# Nanobody substitutions at a helical site on FAM136A

The target was protein FAM136A from the frog Xenopus laevis. The site was a helical surface where hydrophobic side chains lie beside polar and acidic ones, and the binder was a 122-residue nanobody.

Target sequence: MAEEHQNRLQNAVDSMVKSLERDNIRKMQGKMFRCSAQCCEDNGASMQQVHHCIERCHTPLAQAQSLVTTELERFQNRLSRCTMNCSDQAKDAFDSGSKEAQVKAQLEGCVIKCAEEHMNLIPSMTKKLKDALAQADK

Starting binder sequence: EVQLLESGGGLVQPGGSLRLSCAASGFTSFVYALSWVRQAPGKGPEWVSGIDVIFGTTYYADSVKGRFTISRDNSKNTLYLQMNSLRAEDTAVYYCAKSGARDVPSLNFDYRGQGTLVTVSS

Modelled complex:
């Protein structure tokens, strides 16, 4: 029940990431390699100048990947806080004398609600990330 | 509960190949990395290889580049390490480990399995 909802959420996040890689990150990686190759064509450049040139070529891709990682960390932390609150509520109910079966049902329903609410956030998070990646690609 | 279970270790001759597997379960994180870490008898742990589960970016220690290949099967939630051209110095207990995505390469792990022994000997 709760595990099934968590797996669906994981699969949805995985699909979103695959889309971002295919549509945005892969293009930036190609640009990074072409940029790096051009750095090597300057016969007058010192070894340090070539290395610095190549390093600058990698910055846009690194920033883009960091943006995606940061947003996913925020999403994960938000989900974790939701499910921790579920655990706290279940503990409070148990300590207050609620029956174990009722406490388990309450906990499971709460965790399922957390998963469903976060599933509903994926479309807006996808748009936010695609917009941010398009801006970083400029 | 997070579980990491390694398998595939054994005795192999120098120049041989071996494929390690790690079955992973119980994860609730979307952002993490999986690594292979090894520890030779009487030595400290050494990070060997890692993979970012977000972008699939692979990382290797210099000592194994070109010989080892890390991969992950998302449908089976299984991490692999293909080890080729094995040498005596590759003899160690190999561990599968989970860390944050930004902790690769490092030995800062949230969870680690029990390990599988690889012995490279004539």
């Amino acid at each position: 029940m709760a595990e099934e909802h968590q797996n669906r959420l994981q699969n949805a996040v995985d699909s979103m990431v695959k889309s971002l890689e295919r549509d945005n990150i892969r293009k930036m990686q190609g640009k990074m390699f072409r940029c790096s190759a051009q750095c090597c064509e300057d016969n007058g450049a010192s070894m340090q100048q070539v290395h610095h040139c190549i390093e600058r070529c990698h910055t846009p891709l690194a920033q883009a990947q960091s943006l995606v990682t940061t947003e996913l960390e925020r999403f994960q932390n938000r989900l974790s806080r939701c499910t921790m609150n579920c655990s706290d509520q279940a503990k409070d109910a148990f300590d207050s004398g609620s029956k174990e079966a009722q406490v388990k049902a309450q906990l499971e329903g709460c965790v399922i609600k957390c998963a469903e609410e976060h599933m509903n956030l994926i479309p807006s998070m996808t748009k936010k990330l695609k917009d941010a990646l398009a801006q970083a690609d400029k | 509960e997070v579980q990491l279970l390694e398998s595939g270790g054994g005795l192999v001759q120098p120049g041989g190949s071996l494929r390690l597997s790690c079955a992973a379960s119980g994860f609730t994180s979307f952002v993490y990395a999986l690594s292979w870490v090894r520890q030779a008898p009487g030595k400290g742990p050494e990070w060997v290889s890692g993979i970012d589960v977000i972008f699939g970016t692979t990382y290797y220690a210099d000592s194994v580049k070109g010989r080892f290949t890390i991969s992950r099967d998302n449908s089976k939630n299984t991490l692999y390490l293909q080890m080729n051209s094995l040498r005596a110095e590759d003899t160690a207990v190999y561990y599968c480990a989970k860390s944050g995505a930004r902790d690769v390469p490092s030995l800062n792990f949230d969870y680690r399995g029990q390990g599988t022994l690889v012995t490279v000997s004539s």

Numbering runs sequentially along each chain and follows no antibody scheme. Every structure and binding outcome here was computed, and none was measured.

At the start, all three binding loops reached the target. CDR1 lay against a patch around target Val13, Leu72 and Phe75, CDR2 sat near target Val68 and Thr69, and CDR3 met target Thr70 and Glu73.

## Trial 1: p.Phe30Leu, p.Arg102Gly and p.Leu107Pro

In CDR1, Phe30 nestled among target Leu9, Gln10, Val13, Phe75, Gln76 and Leu79. In CDR3, Arg102 hydrogen-bonded to target Thr70 and formed a salt bridge with Glu73, while binder Leu107 had no stable contact. Here the substitutions sharply lowered predicted binding. The binder could not be placed reliably. Lost aromatic packing, lost charge or altered loop shape could each have contributed.

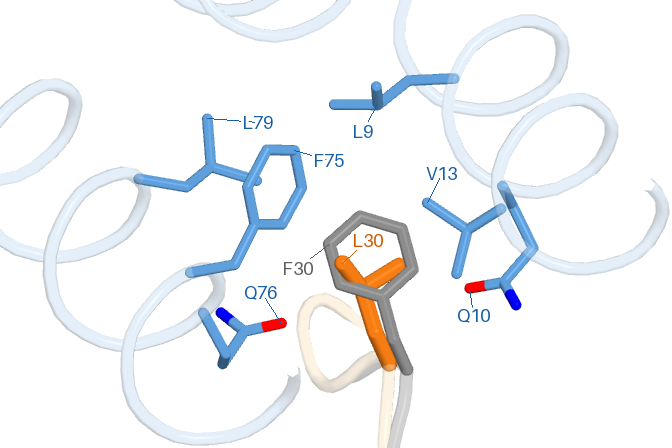
Close-up of p.Phe30Leu, with the old side chain gray, the new one orange and target residues, including Val13, Phe75 and Gln76, blue. In every panel, a dashed line is a polar contact in that particular model; the text follows the consensus of the predictions, so the two can differ.

## Trial 2: p.Arg102Lys

This substitution changed only the CDR3 arginine that met target Thr70 and Glu73. It left the binder on par with the starting design in predicted binding. Lysine kept the hydrogen bond to Thr70, but the salt bridge and the packing of binder Ile54 disappeared. The salt bridge therefore seemed dispensable.

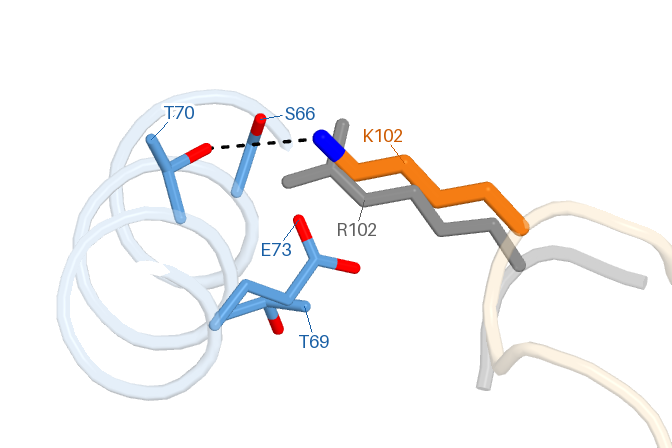
p.Arg102Lys beside target Thr70 and Glu73.

## Trial 3: p.Pro105Arg

Pro105 in CDR3 had no lasting contact with the target. Once arginine was introduced, the binder was predicted to be neither tighter nor weaker. Arg105 found no partner either. Binder Val31 gained a backbone hydrogen bond to target Gln76 while binder Ile54 lost its packing, changes that may have offset each other.

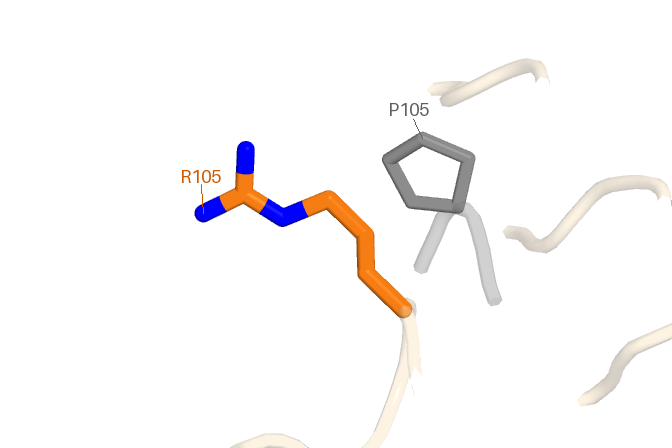
p.Pro105Arg, with no target residue near enough to draw.

## Trial 4: p.Thr28Leu

Thr28 in CDR1 only grazed target Gln76. In silico, the variant's affinity declined steeply relative to the starting design. No dependable binding geometry emerged, so contacts could not explain the loss. A small, polar, beta-branched residue may support this loop's shape in a way leucine cannot.

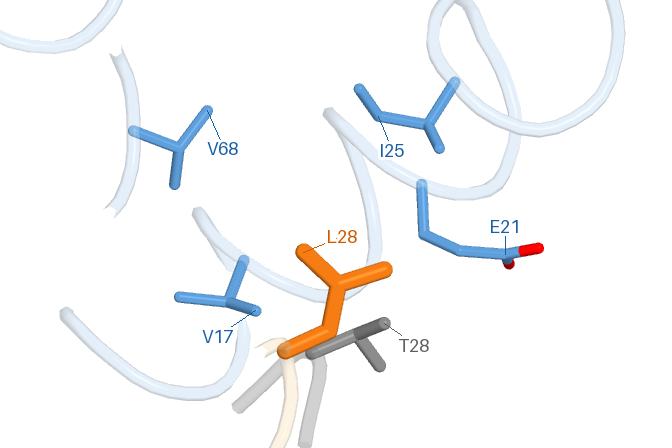
p.Thr28Leu, with the old binder laid onto the new pose, near target Val17, Glu21, Ile25 and Val68.

## Trial 5: p.Ser29Glu, p.Asp52Gln and p.Phe55Gln

Ser29 in CDR1 brushed target Gln10 and Gln76. In CDR2, Asp52 had no stable contact, and Phe55 lay against target Ile25, Gln65 and Val68. The variant's modelled engagement with the target intensified, and it became the best design so far.

Binder Glu29 packed against target Gln76, as did binder Val31, which also gained a backbone hydrogen bond there. Binder Gln52 just reached target Thr69, while binder Gln55 hydrogen-bonded to that threonine and rested on target Leu72. Amides suit a hydroxyl partner, and these gains plausibly outweighed some packing lost by binder Phe30 and Ile54. This trial alone could not divide the credit.

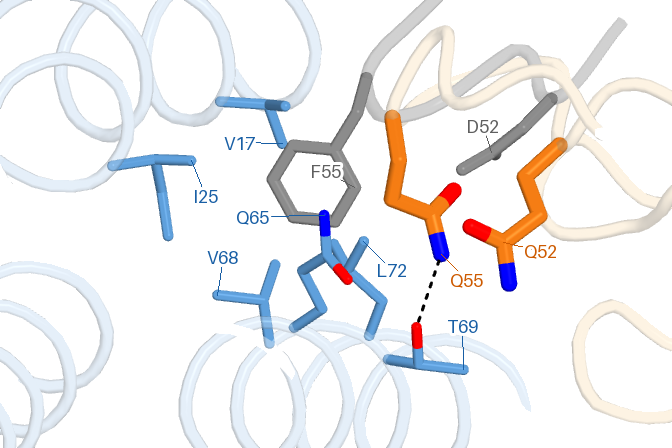
p.Phe55Gln and p.Asp52Gln near target Val68, Thr69 and Leu72.

## Trial 6: p.Thr57Asn, p.Gly100Arg and p.Arg102Lys

Thr57 in CDR2 skimmed target Gln65. In CDR3, Gly100 had no regular partner, and Arg102 held target Thr70 and Glu73. The variant's affinity was estimated to be higher than that of the best design so far, and all three substitutions were carried forward.

Binder Asn57 packed against target Gln65 and hydrogen-bonded to it. Binder Arg100 lightly touched target Glu73, with which binder Lys102 made packing contact and a backbone hydrogen bond. Amide pairing and extra positive charge near an acid were both plausible contributors.

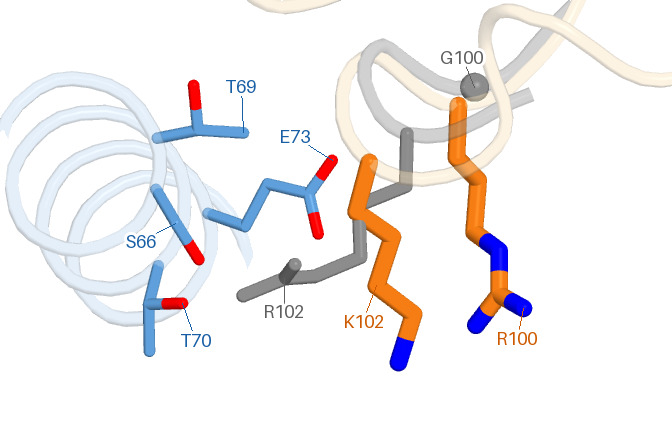
p.Arg102Lys and p.Gly100Arg near target Thr70 and Glu73.

## Trial 7: p.Ile54Leu, p.Arg100Asn and p.Lys102Gly

Ile54 in CDR2 rested on target Val17, while Arg100 and Lys102 in CDR3 lay by target Glu73. Here the substitutions greatly lowered computed binding. No trustworthy complex was obtained. Removing both positive charges near the glutamate may have hurt, but so might the flexible glycine or leucine's different branching.

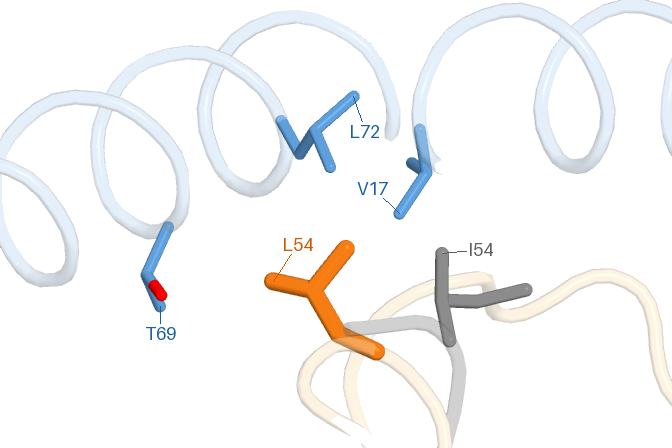
p.Ile54Leu near target Val17, Thr69 and Leu72.

## Trial 8: p.Pro105Arg

Pro105 in CDR3 still lacked a stable target contact, but the loop around it had changed since trial 3. In predicted binding, the substitution made the binder slightly superior to the best design so far, and it was kept. Arg105 made no lasting contact, so the interface did not explain the small gain. Loop flexibility or longer-range electrostatics might have been involved.

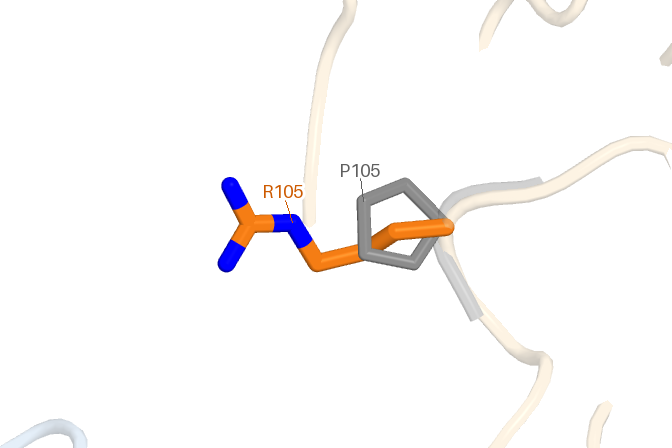
p.Pro105Arg, with no target residue within drawing distance.

## Trial 9: p.Gln55Phe, p.Asn57Thr and p.Arg100Asn

Binder Gln55 engaged target Thr69 and Leu72, while binder Asn57 and Arg100 now only grazed target Gln65 and Glu73, respectively. Once the substitutions were introduced, the binder was predicted to be far weaker.

Binder Phe55 settled against target Val17, Gln65 and Val68, and binder Phe30 packed more widely. However, the hydrogen bonds to target Thr69 vanished, as did the backbone bond between binder Ala101 and target Glu73. Added hydrophobic contact apparently did not repay the polar losses.

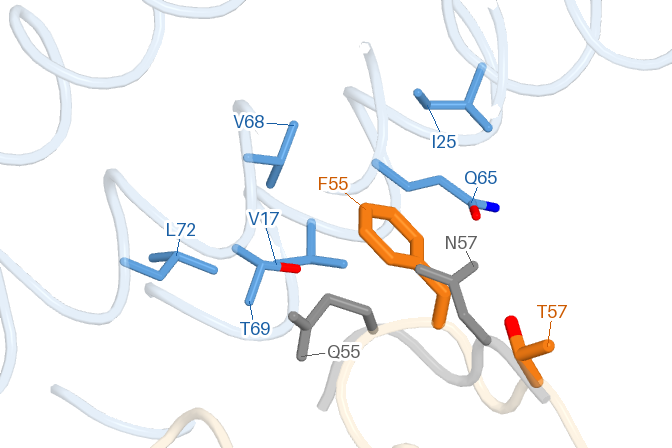
p.Gln55Phe and p.Asn57Thr near target Val17, Gln65, Val68 and Thr69.

## Trial 10: p.Glu29Ser, p.Ala33Ser and p.Gln55Phe

In CDR1, Glu29 lay against target Gln76, and Ala33 had no stable contact. Binder Gln55 met target Thr69 and Leu72. The variant's predicted engagement faded.

Binder Ser29 only brushed the target, Ser33 found no partner, and Phe55 leaned on target Gln65 and Val68. Hydrogen bonds to target Thr69 were lost, along with the backbone bond from binder Lys102 to target Glu73, suggesting a cost spread across the loops.

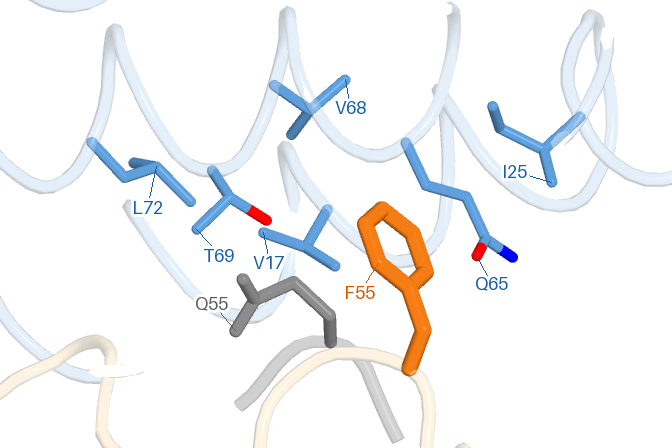
p.Gln55Phe near target Gln65, Val68 and Thr69.

## Trial 11: p.Asn57Tyr

Asn57 in CDR2 lightly touched target Gln65. The variant's affinity was estimated to be lower than that of the best design so far. Tyrosine packed against Gln65, but binder Val31 and Lys102 both lost their hold on target Glu73. The bulky ring may have shifted the binder, trading a local contact for more useful ones elsewhere.

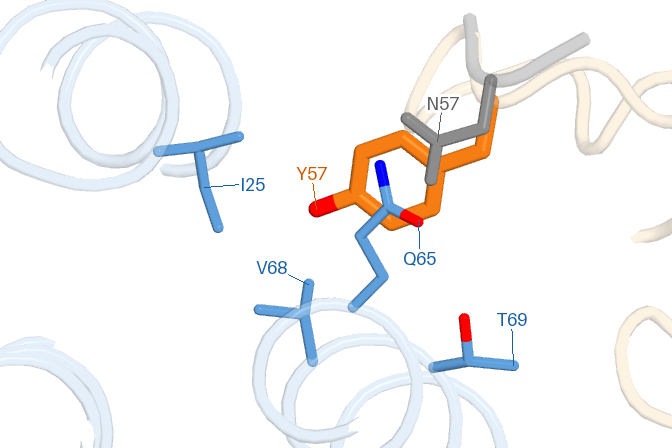
p.Asn57Tyr near target Ile25, Gln65, Val68 and Thr69.

## Trial 12: p.Glu29Ser, p.Gln55Phe and p.Arg100Asn

These positions spanned all three loops, with Glu29 at target Gln76, binder Gln55 at target Thr69 and Leu72, and binder Arg100 just reaching target Glu73. Here the substitutions lowered expected binding by a wide margin.

Binder Phe55 returned to its original patch, Ser29 made only glancing contact, and Asn100 made none that lasted. As in trial 9, the bonds to target Thr69 and the backbone bond of binder Ala101 disappeared. The drop exceeded that in trial 10, hinting that Arg100 helped hold CDR3 against target Glu73.

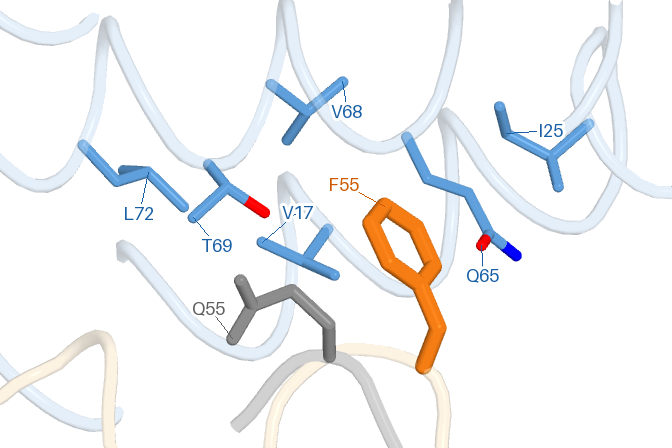
p.Gln55Phe near target Ile25, Gln65 and Val68.

## Trial 13: p.Glu29Ser

Glu29, packed against target Gln76, was now replaced alone. In modelled binding, the substitution made the binder inferior to the best design so far. Serine still packed against Gln76, and binder Phe30 gained contact with target Leu9, so the contacts offered no clear explanation. Glutamate's length or charge presumably mattered, and its loss may have accounted for much of the decline in trial 10.

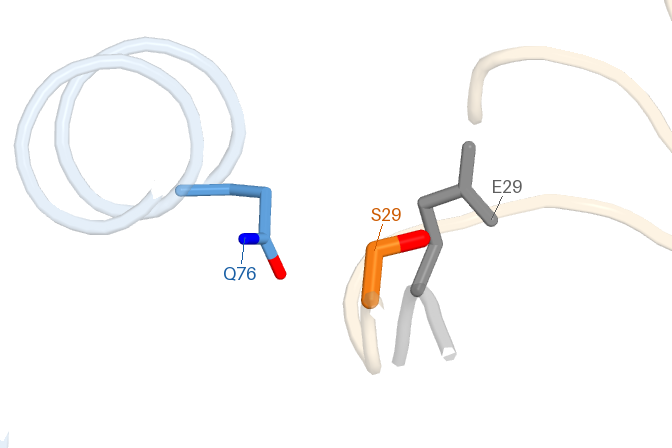
p.Glu29Ser beside target Gln76.

## Trial 14: p.Glu29Ser, p.Gln55Phe and p.Asn57Thr

These substitutions restored starting residues where the binder touched target Gln76 (position 29), Thr69 and Leu72 (position 55) and, faintly, Gln65 (position 57). Once they were introduced, the binder became much weaker in the prediction.

Binder Ser29 and Thr57 merely skimmed the target. Binder Phe55 packed against target Gln65, Val68 and Thr69, but its ring could not replace glutamine's hydrogen bond. Binder Val31 lost its packing and backbone bond to target Gln76, suggesting that CDR1 and CDR2 loosened together.

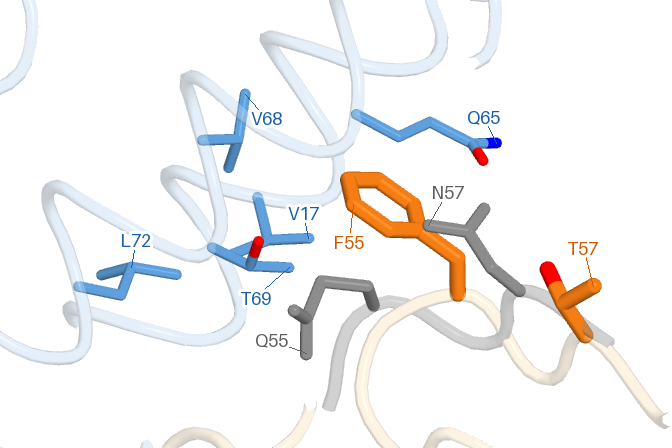
p.Gln55Phe and p.Asn57Thr near target Gln65, Val68 and Thr69.

## Trial 15: p.Glu29Gln, p.Phe30His and p.Gln55Ile

Binder Glu29 met target Gln76, binder Phe30 sat among target Gln10, Val13 and Phe75, and binder Gln55 hydrogen-bonded to target Thr69. The variant's computed engagement faded severely. Its position on the target was uncertain. Histidine may have been too polar for that largely hydrophobic patch, and isoleucine's side chain cannot hydrogen-bond, but neither effect was isolated.

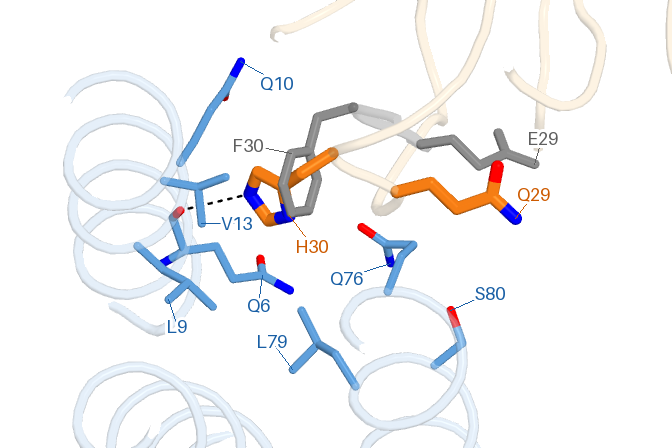
p.Phe30His and p.Glu29Gln near target Gln10, Val13 and Gln76.

## Trial 16: p.Lys102Gln

Lys102 in CDR3 packed against target Glu73 and made a backbone hydrogen bond with it. The variant's affinity was estimated to be close to that of the best design so far, and lysine stayed. Glutamine preserved both interactions, suggesting that this position did not need a charge. Binder Gln52 lost its hydrogen bond to target Thr69 without evident cost, so that bond alone probably did not explain the earlier declines.

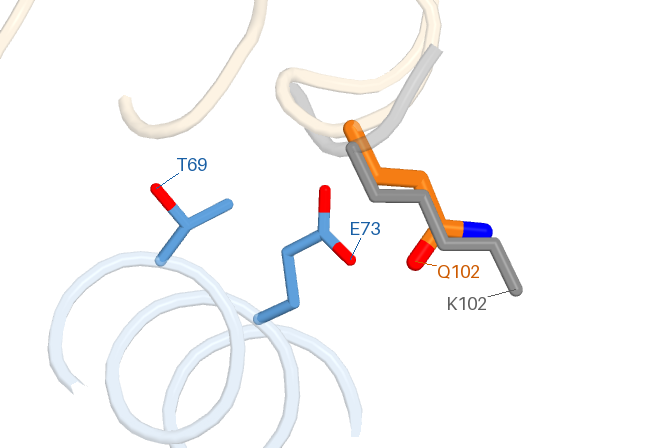
p.Lys102Gln near target Thr69 and Glu73.

## Trial 17: p.Gln52Met, p.Gln55Phe and p.Asn57Tyr

In CDR2, Gln52 and Gln55 hydrogen-bonded to target Thr69, and binder Asn57 grazed target Gln65. In silico, the variant's affinity fell far below that of the best design so far.

Binder Met52 scarcely reached Thr69, binder Phe55 packed against target Val17, Val68 and Thr69, and binder Tyr57 hydrogen-bonded to Gln65. Meanwhile, CDR3 lost its backbone bonds to target Glu73. A bulkier, more hydrophobic CDR2 seemed to unsettle the neighboring loop as well as giving up the bonds to the threonine.

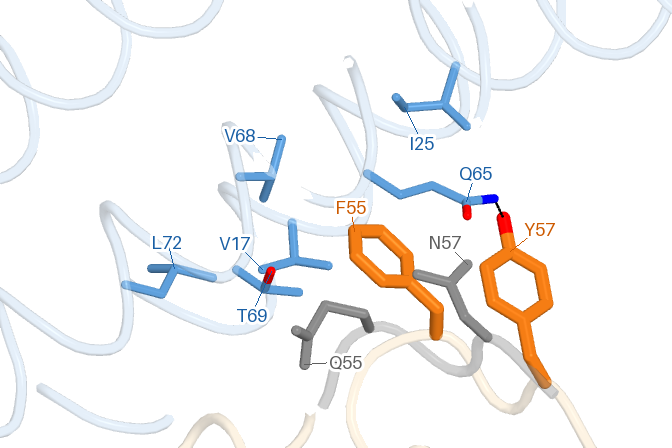
p.Gln55Phe and p.Asn57Tyr near target Val17, Gln65, Val68 and Thr69.

## Trial 18: p.Val31Tyr, p.Gln55Tyr and p.Asn57Thr

Val31 in CDR1 fitted against target Leu72, Glu73 and Gln76. Binder Gln55 met target Thr69 and Leu72, and binder Asn57 brushed target Gln65. Here the substitutions drastically lowered predicted binding. No reliable arrangement of the complex was found. The tyrosines may have crowded the helix around Leu72, although that remained conjecture.

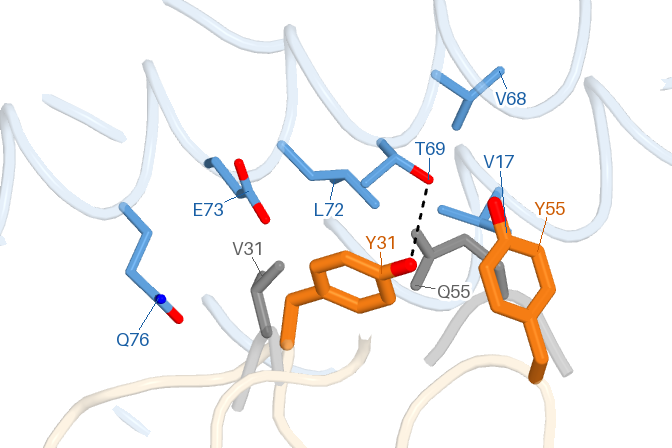
p.Val31Tyr and p.Gln55Tyr near target Thr69, Leu72, Glu73 and Gln76.

## Trial 19: p.Glu29Asn, p.Phe30Leu and p.Val31Ile

These adjacent CDR1 residues all contacted target Gln76. Phe30 also touched target Gln10, Val13 and Phe75, and binder Val31 touched target Leu72 and Glu73. In expected binding, the substitutions made the binder far inferior to the best design so far.

Contact with Gln76 survived, including the backbone bonds. However, binder Leu30 exchanged target Val13 and Phe75 for Leu9 and Leu79, and binder Ile31 lost target Glu73. Side-chain shape probably mattered beyond hydrophobicity, though removing binder Glu29 could also have contributed.

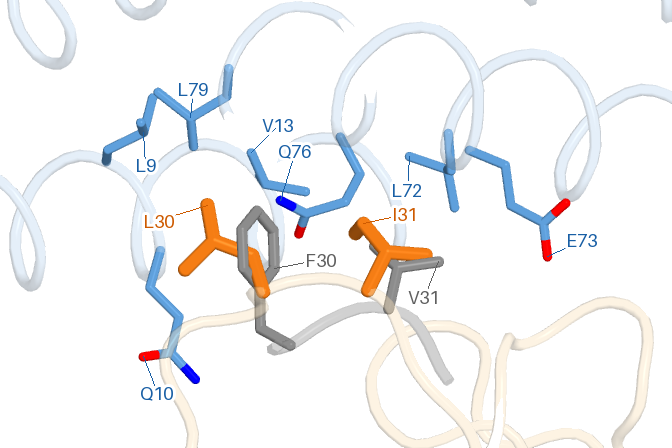
p.Phe30Leu and p.Val31Ile near target Leu9, Val13, Leu72 and Gln76.

## The best design and what the target wants

The best design overall came from trial 8 and was predicted to bind far better than the start, with a confidently modelled interface. It carried p.Ser29Glu, p.Asp52Gln, p.Phe55Gln, p.Thr57Asn, p.Gly100Arg, p.Arg102Lys and p.Pro105Arg.

Final binder sequence: EVQLLESGGGLVQPGGSLRLSCAASGFTEFVYALSWVRQAPGKGPEWVSGIQVIQGNTYYADSVKGRFTISRDNSKNTLYLQMNSLRAEDTAVYYCAKSRAKDVRSLNFDYRGQGTLVTVSS

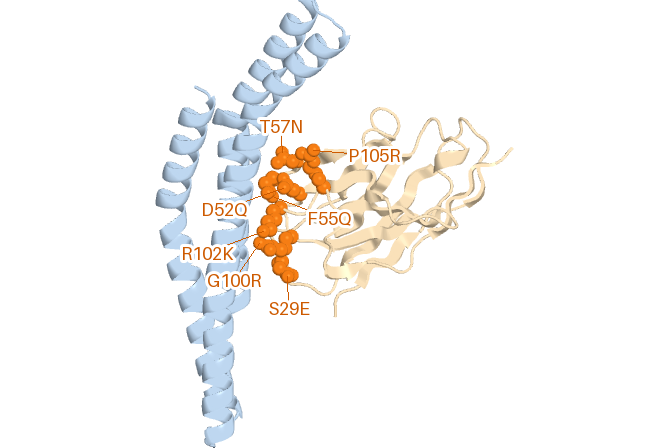
The whole final complex, with the target pale blue, the binder pale orange and side chains that differ from the start as orange spheres.

In CDR1, the predictions favored glutamate at 29 beside target Gln76, phenylalanine at 30 against target Val13 and Phe75, and compact valine at 31 against target Leu72 and Glu73, with backbone bonds to Gln76. In CDR2, they favored glutamines at 52 and 55 facing target Thr69 and a small amide at 57, while binder Ile54 packed against target Val13 and Asp14. In CDR3, Ala101 and Lys102 held target Glu73 through packing and backbone bonds. Glutamine served about equally at 102, arginine at 100 probably helped, and arginine at 105 added a little.

Single substitutions argued against leucine at 28, serine at 29 and tyrosine at 57. Aromatic or hydrophobic residues at 55, glycine at 102 and replacements at 30 or 31 fared poorly too, though they were tested only in combinations. Overall, the predictions favored a closely fitted CDR1, a polar face on CDR2 and a CDR3 seated on target Glu73 over extra hydrophobic bulk.